# Reading a Helical Binder Against a DUF6538 Domain, One Mutant at a Time

The target is a DUF6538 domain-containing protein from Vibrionaceae, shown here as what may be a single domain of it.

Target sequence: MYLQKAPNGVYQTRICVPKPLQSFGYPFDIKVSLRTKERSEAIARNFIVANYLRLAIGSIDPSHPPKFAHFKSVLDQKIDNIRHTFAAESISYGHPKFRPFESGVIS

The binder is an 83-residue minibinder whose contacts come from two helices and the loop joining them.

Starting design: DEEEEEKSEIIFVIVFIENLKERMEYILKDDGDDDDRAARKIQRHANKMIEQIKNEELKKKAKKKAEKIIKKVRKALRRRRRQ

A model of the two together, with the target as the first chain:
């Protein structure tokens, strides 16, 4: 999990996708903008976002992963929800009951 | 059911502690003027995440481990500022 400063000065987090998922059409990495140029805020936001990203990817059954387009759609929606809480100080942390990609999902 | 919820919280605690350790160690390695501010923000978020844990034994364990990690790094940050 990397904290990176994009050329425009806005920080982003980067997670490498596990190799078994890449064989099912997942990308090498996923990048998420932290929407801040301030280092201390970016570090704190990275902690929050990284926690969710690892839980979300870890919930995928590598033998029966969802299509990446579906995973990405759910991920983007949840990340957007997390981003909205940054300004409101009512932060969503990806509570343990969240299981968006359980292994029982069959097309 | 309770078994699935407990398994979910165990996974959460494992990931939470690993991420907390990685982020706190990043602050030490990437030396910046705002390291104390970054550490305080992470501590505040970590405490809120711990309070969401329903299983009291897991919550106590997570709190103890998180406190140890945060105290160690914040102590190291204070020593660095004295130099």
């Amino acid at each position: 999990m990397y904290l990176q400063k994009a050329p425009n000065g806005v920080y982003q987090t980067r997670i490498c996708v596990p190799k078994p998922l890449q064989s099912f059409g997942y990308p090498f990495d996923i990048k998420v903008s932290l929407r801040t140029k301030e280092r201390s805020e970016a570090i704190a936001r990275n902690f929050i976002v990284a926690n969710y990203l690892r839980l979300a990817i870890g919930s995928i059954d590598p033998s029966h992963p969802p299509k990446f387009a579906h995973f990405k759609s759910v991920l983007d929606q949840k990340i957007d929800n997390i981003r909205h809480t940054f300004a409101a100080e009512s932060i969503s942390y990806g509570h343990p009951k969240f299981r968006p990609f359980e292994s029982g999902v069959i097309s | 059911d309770e078994e699935e919820e407990e398994k979910s919280e165990i996974i959460f605690v494992i990931v939470f502690i690993e991420n907390l350790k990685e982020r706190m160690e990043y602050i030490l390695k990437d030396d910046g003027d705002d390291d104390d501010r970054a550490a305080r923000k992470i501590q505040r978020h970590a405490n809120k995440m711990i309070e969401q844990i329903k299983n009291e034994e897991l919550k106590k364990k997570a709190k103890k481990k998180a406190e140890k990690i945060i105290k160690k790094v914040r102590k190291a940050l204070r020593r660095r500022r004295r130099q």

On the target, the site centers on helical residues running from Arg39 to Leu55, with Phe47 exposed in the middle. Leu3 sits at one edge. A loop stretch from Glu89 to Arg99 adds Tyr93, Pro96 and Lys97. The surface is therefore mixed: greasy patches ringed by positive charges at Arg39, Arg54, Lys97 and Arg99, with acidic Glu38, Glu41 and Glu89 among them.

Helix 1 of the binder spans this site from Arg99 to Ile43, the loop faces Arg39, and helix 2 returns across Phe47 toward Tyr93. Each mutant below is compared with the reference, the best design so far. Every structure here, and every verdict on whether a mutation helps or hurts binding, is a computer prediction, not a laboratory result.

## 1. Tyr26 to Leu, Ile42 to Leu

In the starting design, our first reference, binder Tyr26 on helix 1 rests against target Leu3 and Ile43. Binder Ile42 on helix 2 presses on target Phe47. Both mutations keep the side chains greasy but change their shape.

The mutant scores far below the reference, which stays. The model finds no dependable placement for it, so there are no new contacts to read. Altered packing is a plausible cause, but the pair cannot be separated.

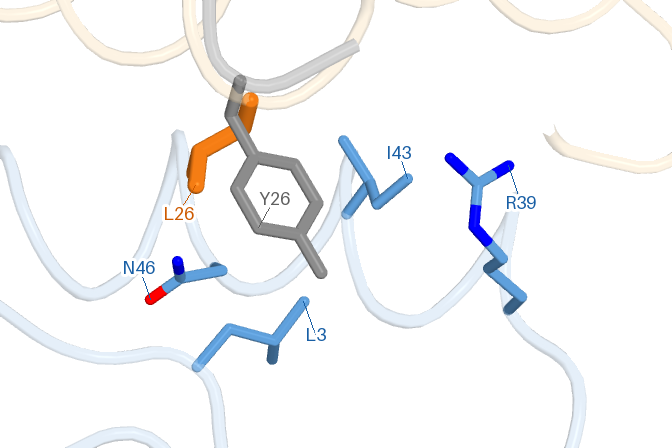
Tyr26 to Leu laid onto the earlier pose, with the old side chain gray, the new one orange, and the target's Leu3, Arg39, Ile43 and Asn46 blue. The close-ups each come from a single predicted structure, whose polar contacts are dashed; the text follows the consensus of the predictions, so the two can differ.

## 2. Phe16 to Tyr, Asp35 to Glu

Binder Phe16, on helix 1, packs against target Phe47. Binder Asp35, at the start of helix 2, forms a salt bridge with target Arg39. One mutation adds a hydroxyl; the other lengthens an acid.

Far below the reference again, so neither mutation is kept. No reliable complex emerges. The added hydroxyl may sit poorly beside greasy Phe47, though the change at 35 could matter as much.

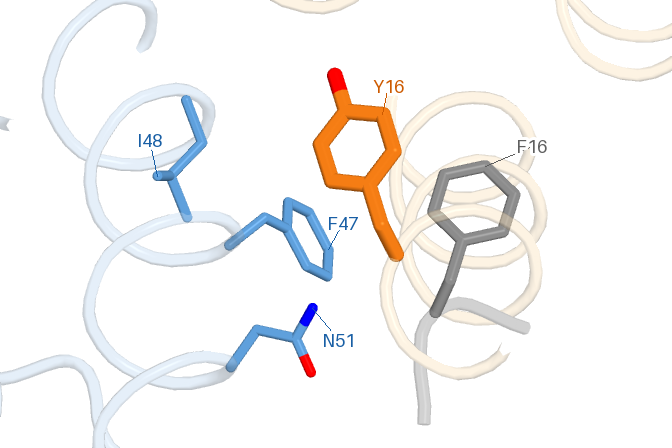
Phe16 to Tyr, near the target's Phe47, Ile48 and Asn51.

## 3. Glu5 to Asn, Gly32 to Asp

Near the start of helix 1, binder Glu5 packs against target Lys97 and pairs with its charge. Binder Gly32, in the loop, only grazes target Arg39. The first mutation removes a negative charge; the second adds one.

This mutant also scores far below the reference, which is unchanged, and its docking is too uncertain to interpret. Asn cannot form a salt bridge with Lys97, which may contribute.

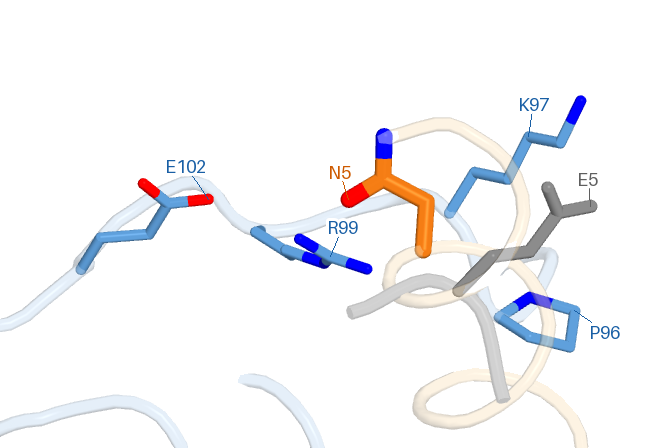
Glu5 to Asn laid onto the earlier pose, beside the target's Pro96, Lys97, Arg99 and Glu102.

## 4. Ala38 to Val, Met49 to Leu

Both positions are on helix 2. Binder Ala38 fits against target Ser40 and Ile43, while binder Met49 reaches target Phe47, Ile48 and Tyr93. Val is bulkier than Ala; Leu is branched where Met is flexible.

The score falls far below the reference, and the starting design remains in place. With no trustworthy pose, the likeliest reading is disturbed packing at one or both positions.

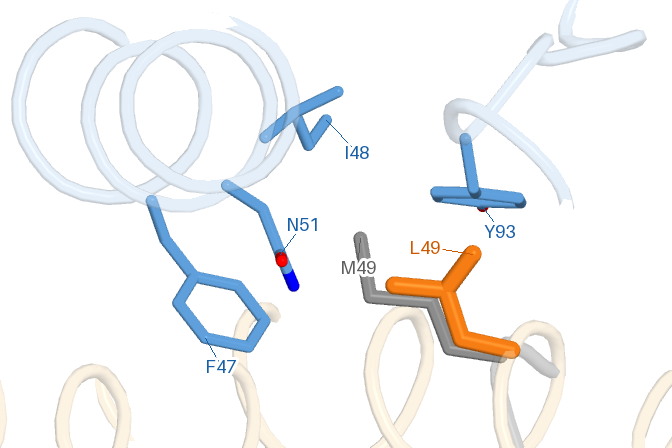
Met49 to Leu laid onto the earlier pose, facing the target's Phe47, Ile48, Asn51 and Tyr93.

## 5. Phe12 to Met, Lys54 to Phe

Binder Phe12, on helix 1, packs on target Leu55 and Pro96. Binder Lys54, beyond helix 2, lies against target Lys97 despite their matching charges.

The mutant scores level with the reference, so the reference does not move. Met12 keeps Leu55 but drops Pro96, and Phe54 finds no lasting contact. Elsewhere, Glu5 loses Lys97, and the backbone of Gln52 loses its hydrogen bond to target His95. Relief of the Lys–Lys repulsion may offset some of these losses.

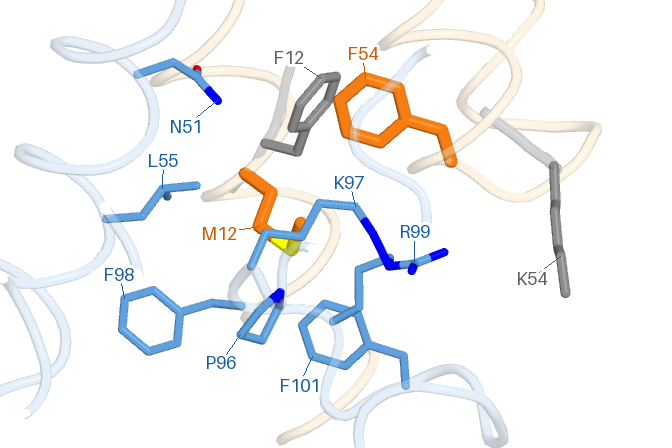
Phe12 to Met and Lys54 to Phe, around the target's Asn51, Leu55, Pro96, Lys97, Phe98, Arg99 and Phe101.

## 6. Glu4 to Tyr, Phe12 to Ile

Binder Glu4 forms a salt bridge with target Arg99, and its backbone hydrogen-bonds to the same residue. Phe12 again starts on target Leu55 and Pro96.

Here the result is far below the reference, which carries on unaltered. The model commits to no binding arrangement. Tyr4 cannot replace the acid's charge opposite Arg99, a possible cause, but Ile12 changed alongside it.

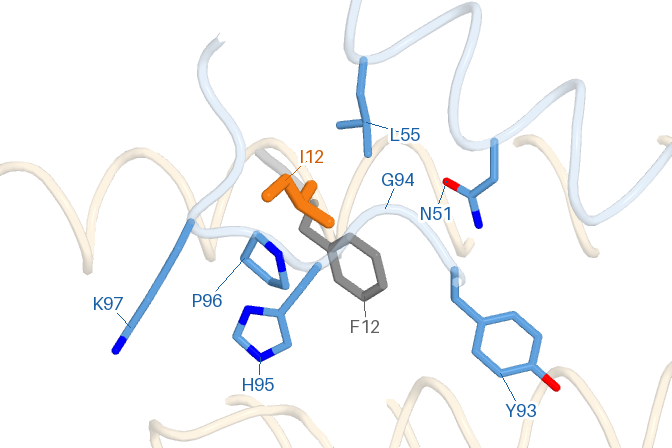
Phe12 to Ile laid onto the earlier pose, near the target's Asn51, Leu55, Tyr93, Gly94, His95, Pro96 and Lys97.

## 7. Glu9 to Arg, Asp31 to Asn

Binder Glu9, on helix 1, packs against target Pro96. Binder Asp31, in the loop, makes only slight contact with target Arg39.

The pair lands far below the reference, and both mutations are dropped. Its interface cannot be resolved with any confidence. Both changes make the binder less negative, which may suit this largely positive rim poorly.

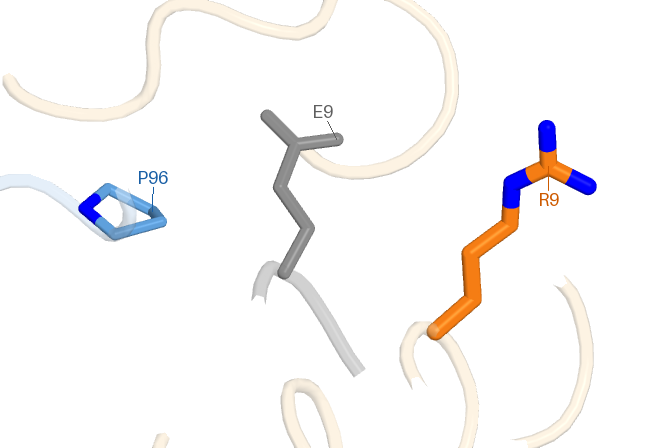
Glu9 to Arg laid onto the earlier pose, with the target's Pro96.

## 8. Asp34 to Ala, Ile42 to Leu

Binder Asp34, in the loop, forms a salt bridge with target Arg39, while its side chain hydrogen-bonds to the backbone of target Ser40. Ile42 packs on target Phe47, as before.

Scoring far below, this mutant leaves the reference standing. No new pose can be relied on. Ala34 can make neither polar contact, a likely cost, although Leu42 may share the blame.

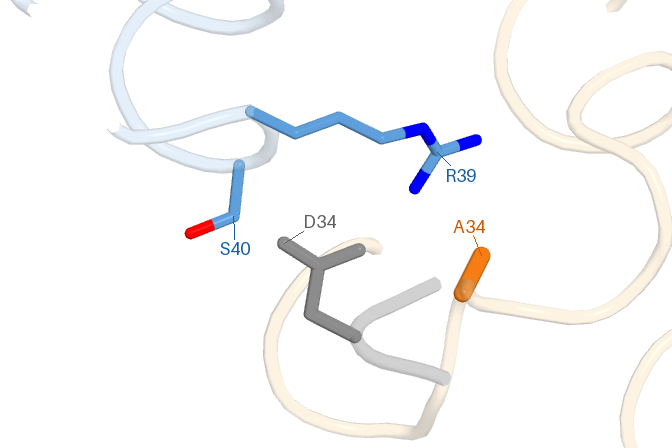
Asp34 to Ala laid onto the earlier pose, beside the target's Arg39 and Ser40.

## 9. Leu20 to Met, Ala46 to Met

These residues approach target Phe47 from opposite helices: Leu20 from helix 1, Ala46 from helix 2. Both become longer, flexible Met.

The outcome is far below the reference, so Leu20 and Ala46 stay. The model gives no settled complex. Extra bulk around Phe47, especially where Ala was, may be hard to fit.

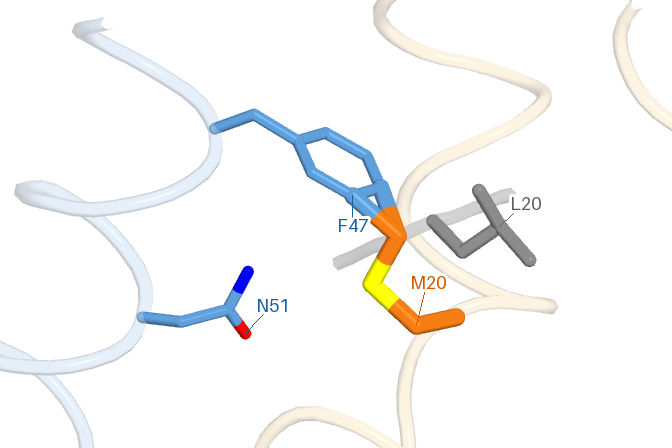
Leu20 to Met, close to the target's Phe47 and Asn51.

## 10. Phe16 to Met, Asp35 to Asn

Two earlier positions return with different replacements. Phe16 starts on target Phe47, and Asp35 starts in its salt bridge with target Arg39.

This mutant scores above the reference and becomes the new one, carrying Met16 and Asn35 forward. Met16 still packs on Phe47, and Asn35 exchanges the salt bridge for a hydrogen bond to Arg39. Arg23 gains a hydrogen bond to target Asn46, while the backbone bond from Gln52 to His95 disappears. Flexible, greasy Met may suit Phe47 well, but the gain belongs to the pair.

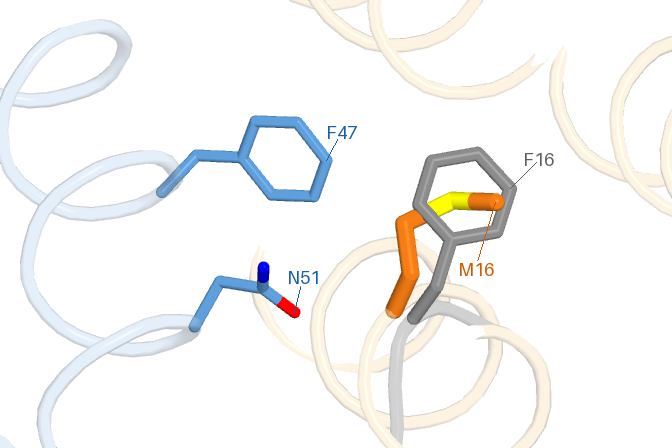
Phe16 to Met, against the target's Phe47 and Asn51.

## 11. Glu22 to Asn, Tyr26 to Trp

On helix 1, binder Glu22 pairs with target Arg54, and Tyr26 covers target Leu3 and Ile43. The mutations remove a charge and enlarge an aromatic ring.

The score is far below the new reference, which holds. No credible pose results. Asn22 cannot form a salt bridge with Arg54, and Trp26 may be too large; the data do not separate them.

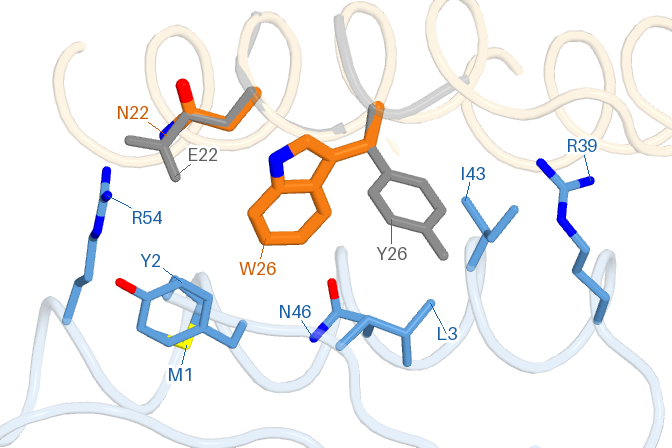
Tyr26 to Trp and Glu22 to Asn laid onto the earlier pose, with the target's Met1, Tyr2, Leu3, Arg39, Ile43, Asn46 and Arg54.

## 12. Lys41 to Tyr, Arg44 to Lys

Binder Lys41, on helix 2, forms a salt bridge with target Glu41 and packs on target Ala44. Binder Arg44 forms another with target Glu89.

The mutant comes out below the reference, though not drastically, and is set aside. Tyr41 packs against Ser40, Glu41 and Ala44, while Lys44 only skims Tyr93. More packing at 41 apparently does not repay the two lost salt bridges.

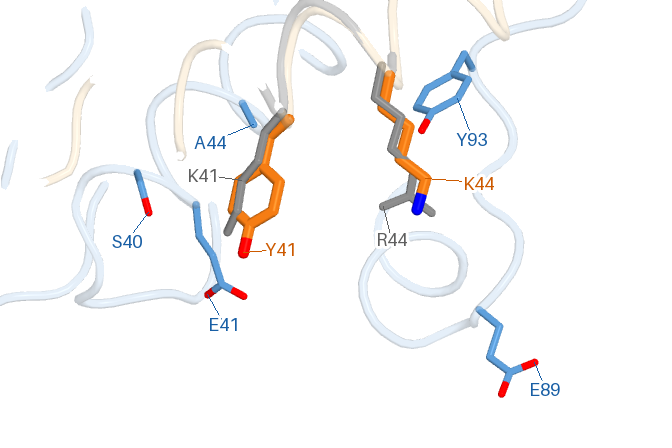
Lys41 to Tyr and Arg44 to Lys, near the target's Ser40, Glu41, Ala44, Glu89 and Tyr93.

## 13. Asn19 to Thr, Asp30 to Glu

Binder Asn19, on helix 1, packs on target Phe47, Ala50 and Arg54, and hydrogen-bonds to Arg54. Binder Asp30, in the loop, forms a salt bridge with target Arg39.

The score rises above the reference, so Thr19 and Glu30 join Met16 and Asn35 in a new one. Thr19 keeps the Arg54 hydrogen bond and packs on Phe47, Ala50 and Asn51. Glu30 barely meets Arg39, and Met16 loses its contact with Phe47. Thr offers both a methyl and a hydroxyl to this mixed patch, but the contacts do not fully explain the gain.

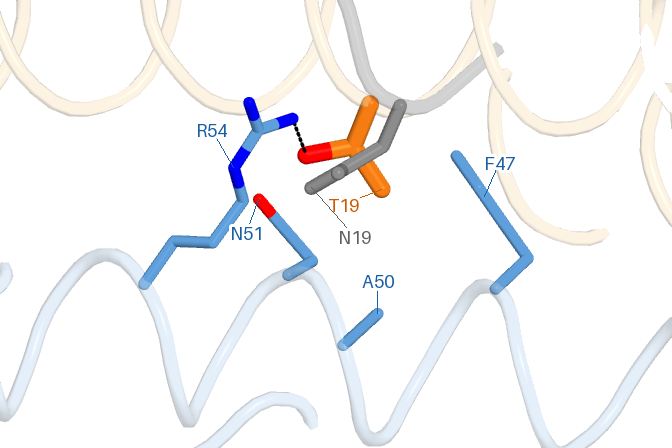
Asn19 to Thr, among the target's Phe47, Ala50, Asn51 and Arg54.

## 14. Glu22 to Ser, Arg23 to Lys

Glu22 holds its salt bridge with target Arg54. Its neighbor Arg23 hydrogen-bonds to target Asn46 and packs on Phe47.

This mutant falls far below the reference, which keeps both residues. The binder shifts: Ser22 has no stable partner, and Lys23 lies only loosely near Ile91 and Gly94. Val15 gains Asn51, but Glu5 loses Lys97 and Phe12 loses Leu55. Losing the acid opposite Arg54 may help loosen the pose.

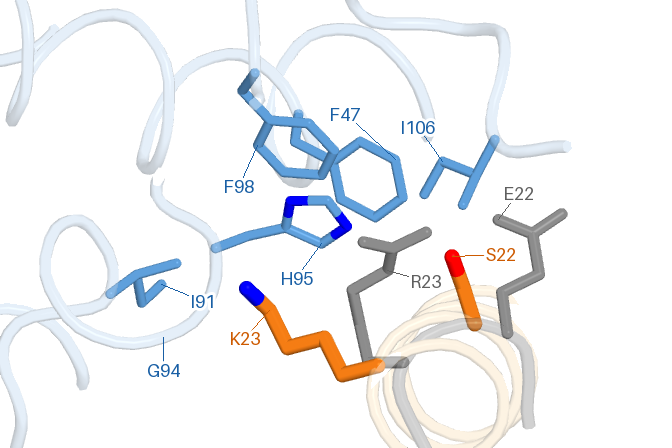
Arg23 to Lys and Glu22 to Ser, with the old binder laid onto the new pose and the target's Phe47, Ile91, Gly94, His95, Phe98 and Ile106.

## 15. Lys41 to Leu, Met49 to His

Lys41 bridges to target Glu41 and packs on Ala44. Met49 spans target Phe47, Ile48, Asn51 and Tyr93.

Far below the reference, this pair is rejected, and its pose is unresolved. Leu41 cannot pair with Glu41, and His49 is more polar than Met beside greasy residues; either could hurt.

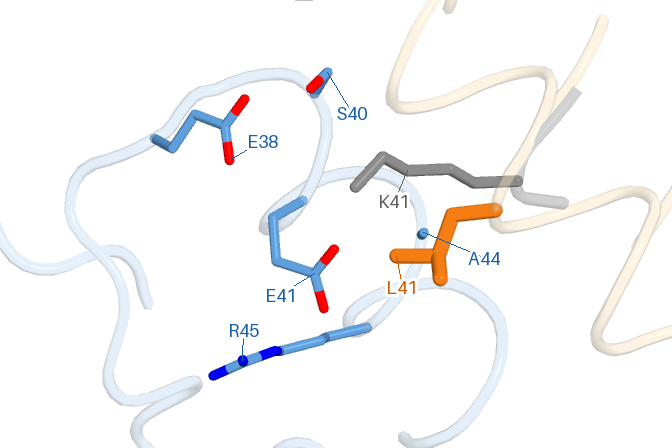
Lys41 to Leu laid onto the earlier pose, near the target's Glu38, Ser40, Glu41, Ala44 and Arg45.

## 16. Arg23 to Asn, Tyr26 to Leu

Arg23 begins with its hydrogen bond to target Asn46 and its packing on Phe47. Tyr26 again covers target Leu3 and Ile43.

There is no real difference in score, and the reference is retained. Asn23 keeps the Asn46 hydrogen bond and packs on Ile43, Asn46 and Phe47. Leu26 keeps Leu3 and Ile43, and its backbone hydrogen-bonds to Arg39. Glu30 takes over the salt bridge to Arg39 as Asp34 loses its contacts with Arg39 and Ser40. Preserved contacts and this exchange of acids may explain the balance.

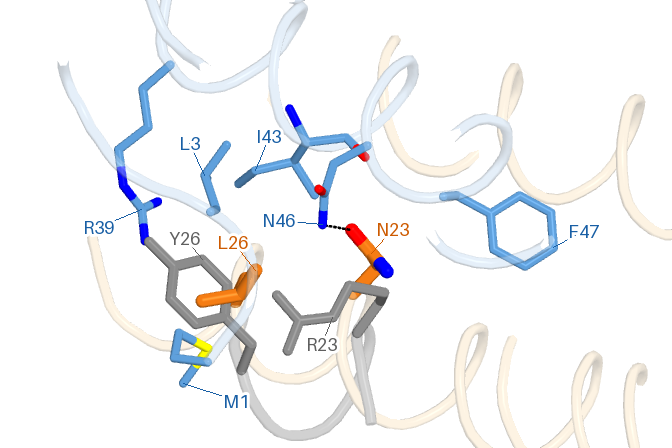
Arg23 to Asn and Tyr26 to Leu, around the target's Met1, Leu3, Arg39, Ile43, Asn46 and Phe47.

## 17. Ser8 to Ala, Glu22 to Tyr

Binder Ser8, on helix 1, only brushes target Arg99 in the current reference. Glu22 pairs with target Arg54.

The result is far below the reference, with neither mutation adopted. The binder docks differently: Tyr22 packs on target Phe101, and Ala8 sits loosely near Pro66, His70, Phe71 and Val74. Tyr cannot replace the acid's charge opposite Arg54, which may favor the move.

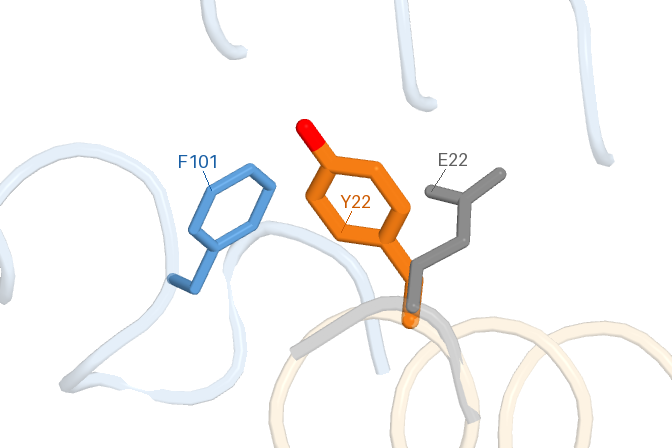
Glu22 to Tyr, with the old binder laid onto the new pose beside the target's Phe101.

## 18. Glu22 to Asp, Tyr26 to Phe

Glu22 starts in the same salt bridge with target Arg54, and Tyr26 on target Leu3 and Ile43. The mutations shorten an acid and remove a hydroxyl.

The mutant matches the reference without surpassing it, so the reference remains. Phe26 keeps both greasy contacts. Asp22 loses the salt bridge and just touches Met1, yet its negative charge remains near a positive region, which may soften the loss.

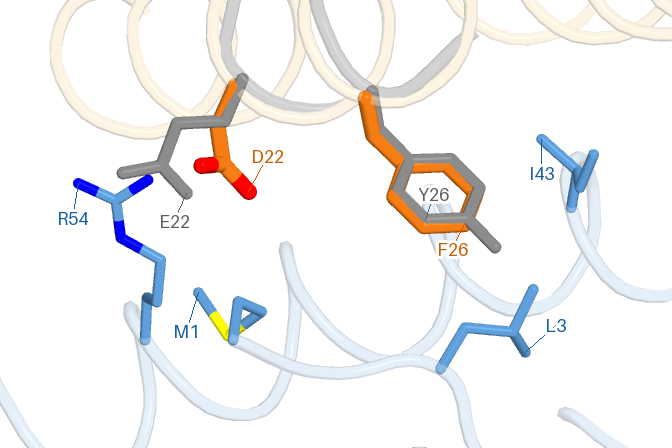
Tyr26 to Phe and Glu22 to Asp, near the target's Met1, Leu3, Ile43 and Arg54.

## The final design

The best design is the mutant from section 13, with Met16, Thr19, Glu30 and Asn35. It scores above the starting design, and its predicted interface is confident.

Final design: DEEEEEKSEIIFVIVMIETLKERMEYILKEDGDDNDRAARKIQRHANKMIEQIKNEELKKKAKKKAEKIIKKVRKALRRRRRQ

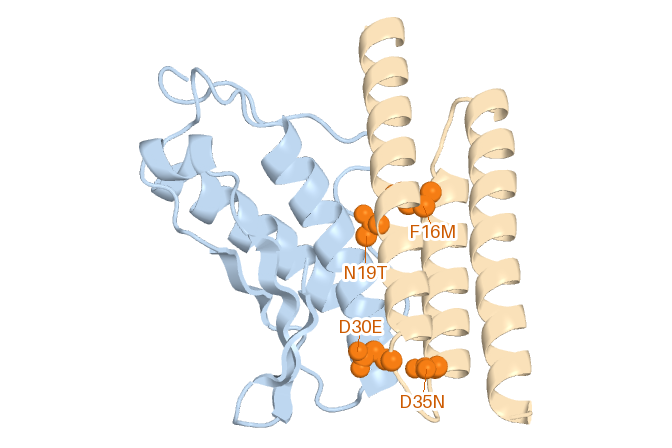
The whole final complex, with the target pale blue, the binder pale orange, and the side chains that differ from the start shown as orange spheres.

## What this target wants from a binder

The predictions favor a greasy core around target Phe47, built by Leu20, Ile42, Ala46 and Met49 of the binder. Replacements at these positions all accompany large losses, but always in pairs, so no single one is proven essential. Position 16 sits in the better designs as Met; its Tyr version fails alongside another change. At 26, a greasy side chain covering Leu3 and Ile43 seems sufficient: Phe and Leu can both hold level, while Trp appears only in a failed pair.

Around that core, the predictions favor matching the target's charges and polar groups. Position 22 looks best kept acidic near Arg54: Asp holds level, whereas Asn, Ser and Tyr all accompany large drops. Thr19 adds a hydrogen bond to Arg54. Near Arg39, Asp34 and Asn35 work together in the final model, and Glu5 answers Lys97. Lys41 suits Glu41, and both of its replacements come with losses. Position 23 accepts Arg or Asn, each hydrogen-bonding to Asn46.

What to avoid, with due doubt about paired mutations, is giving up the acid near Arg54, trading away salt bridges for extra packing at 41, and reshaping several core residues at once.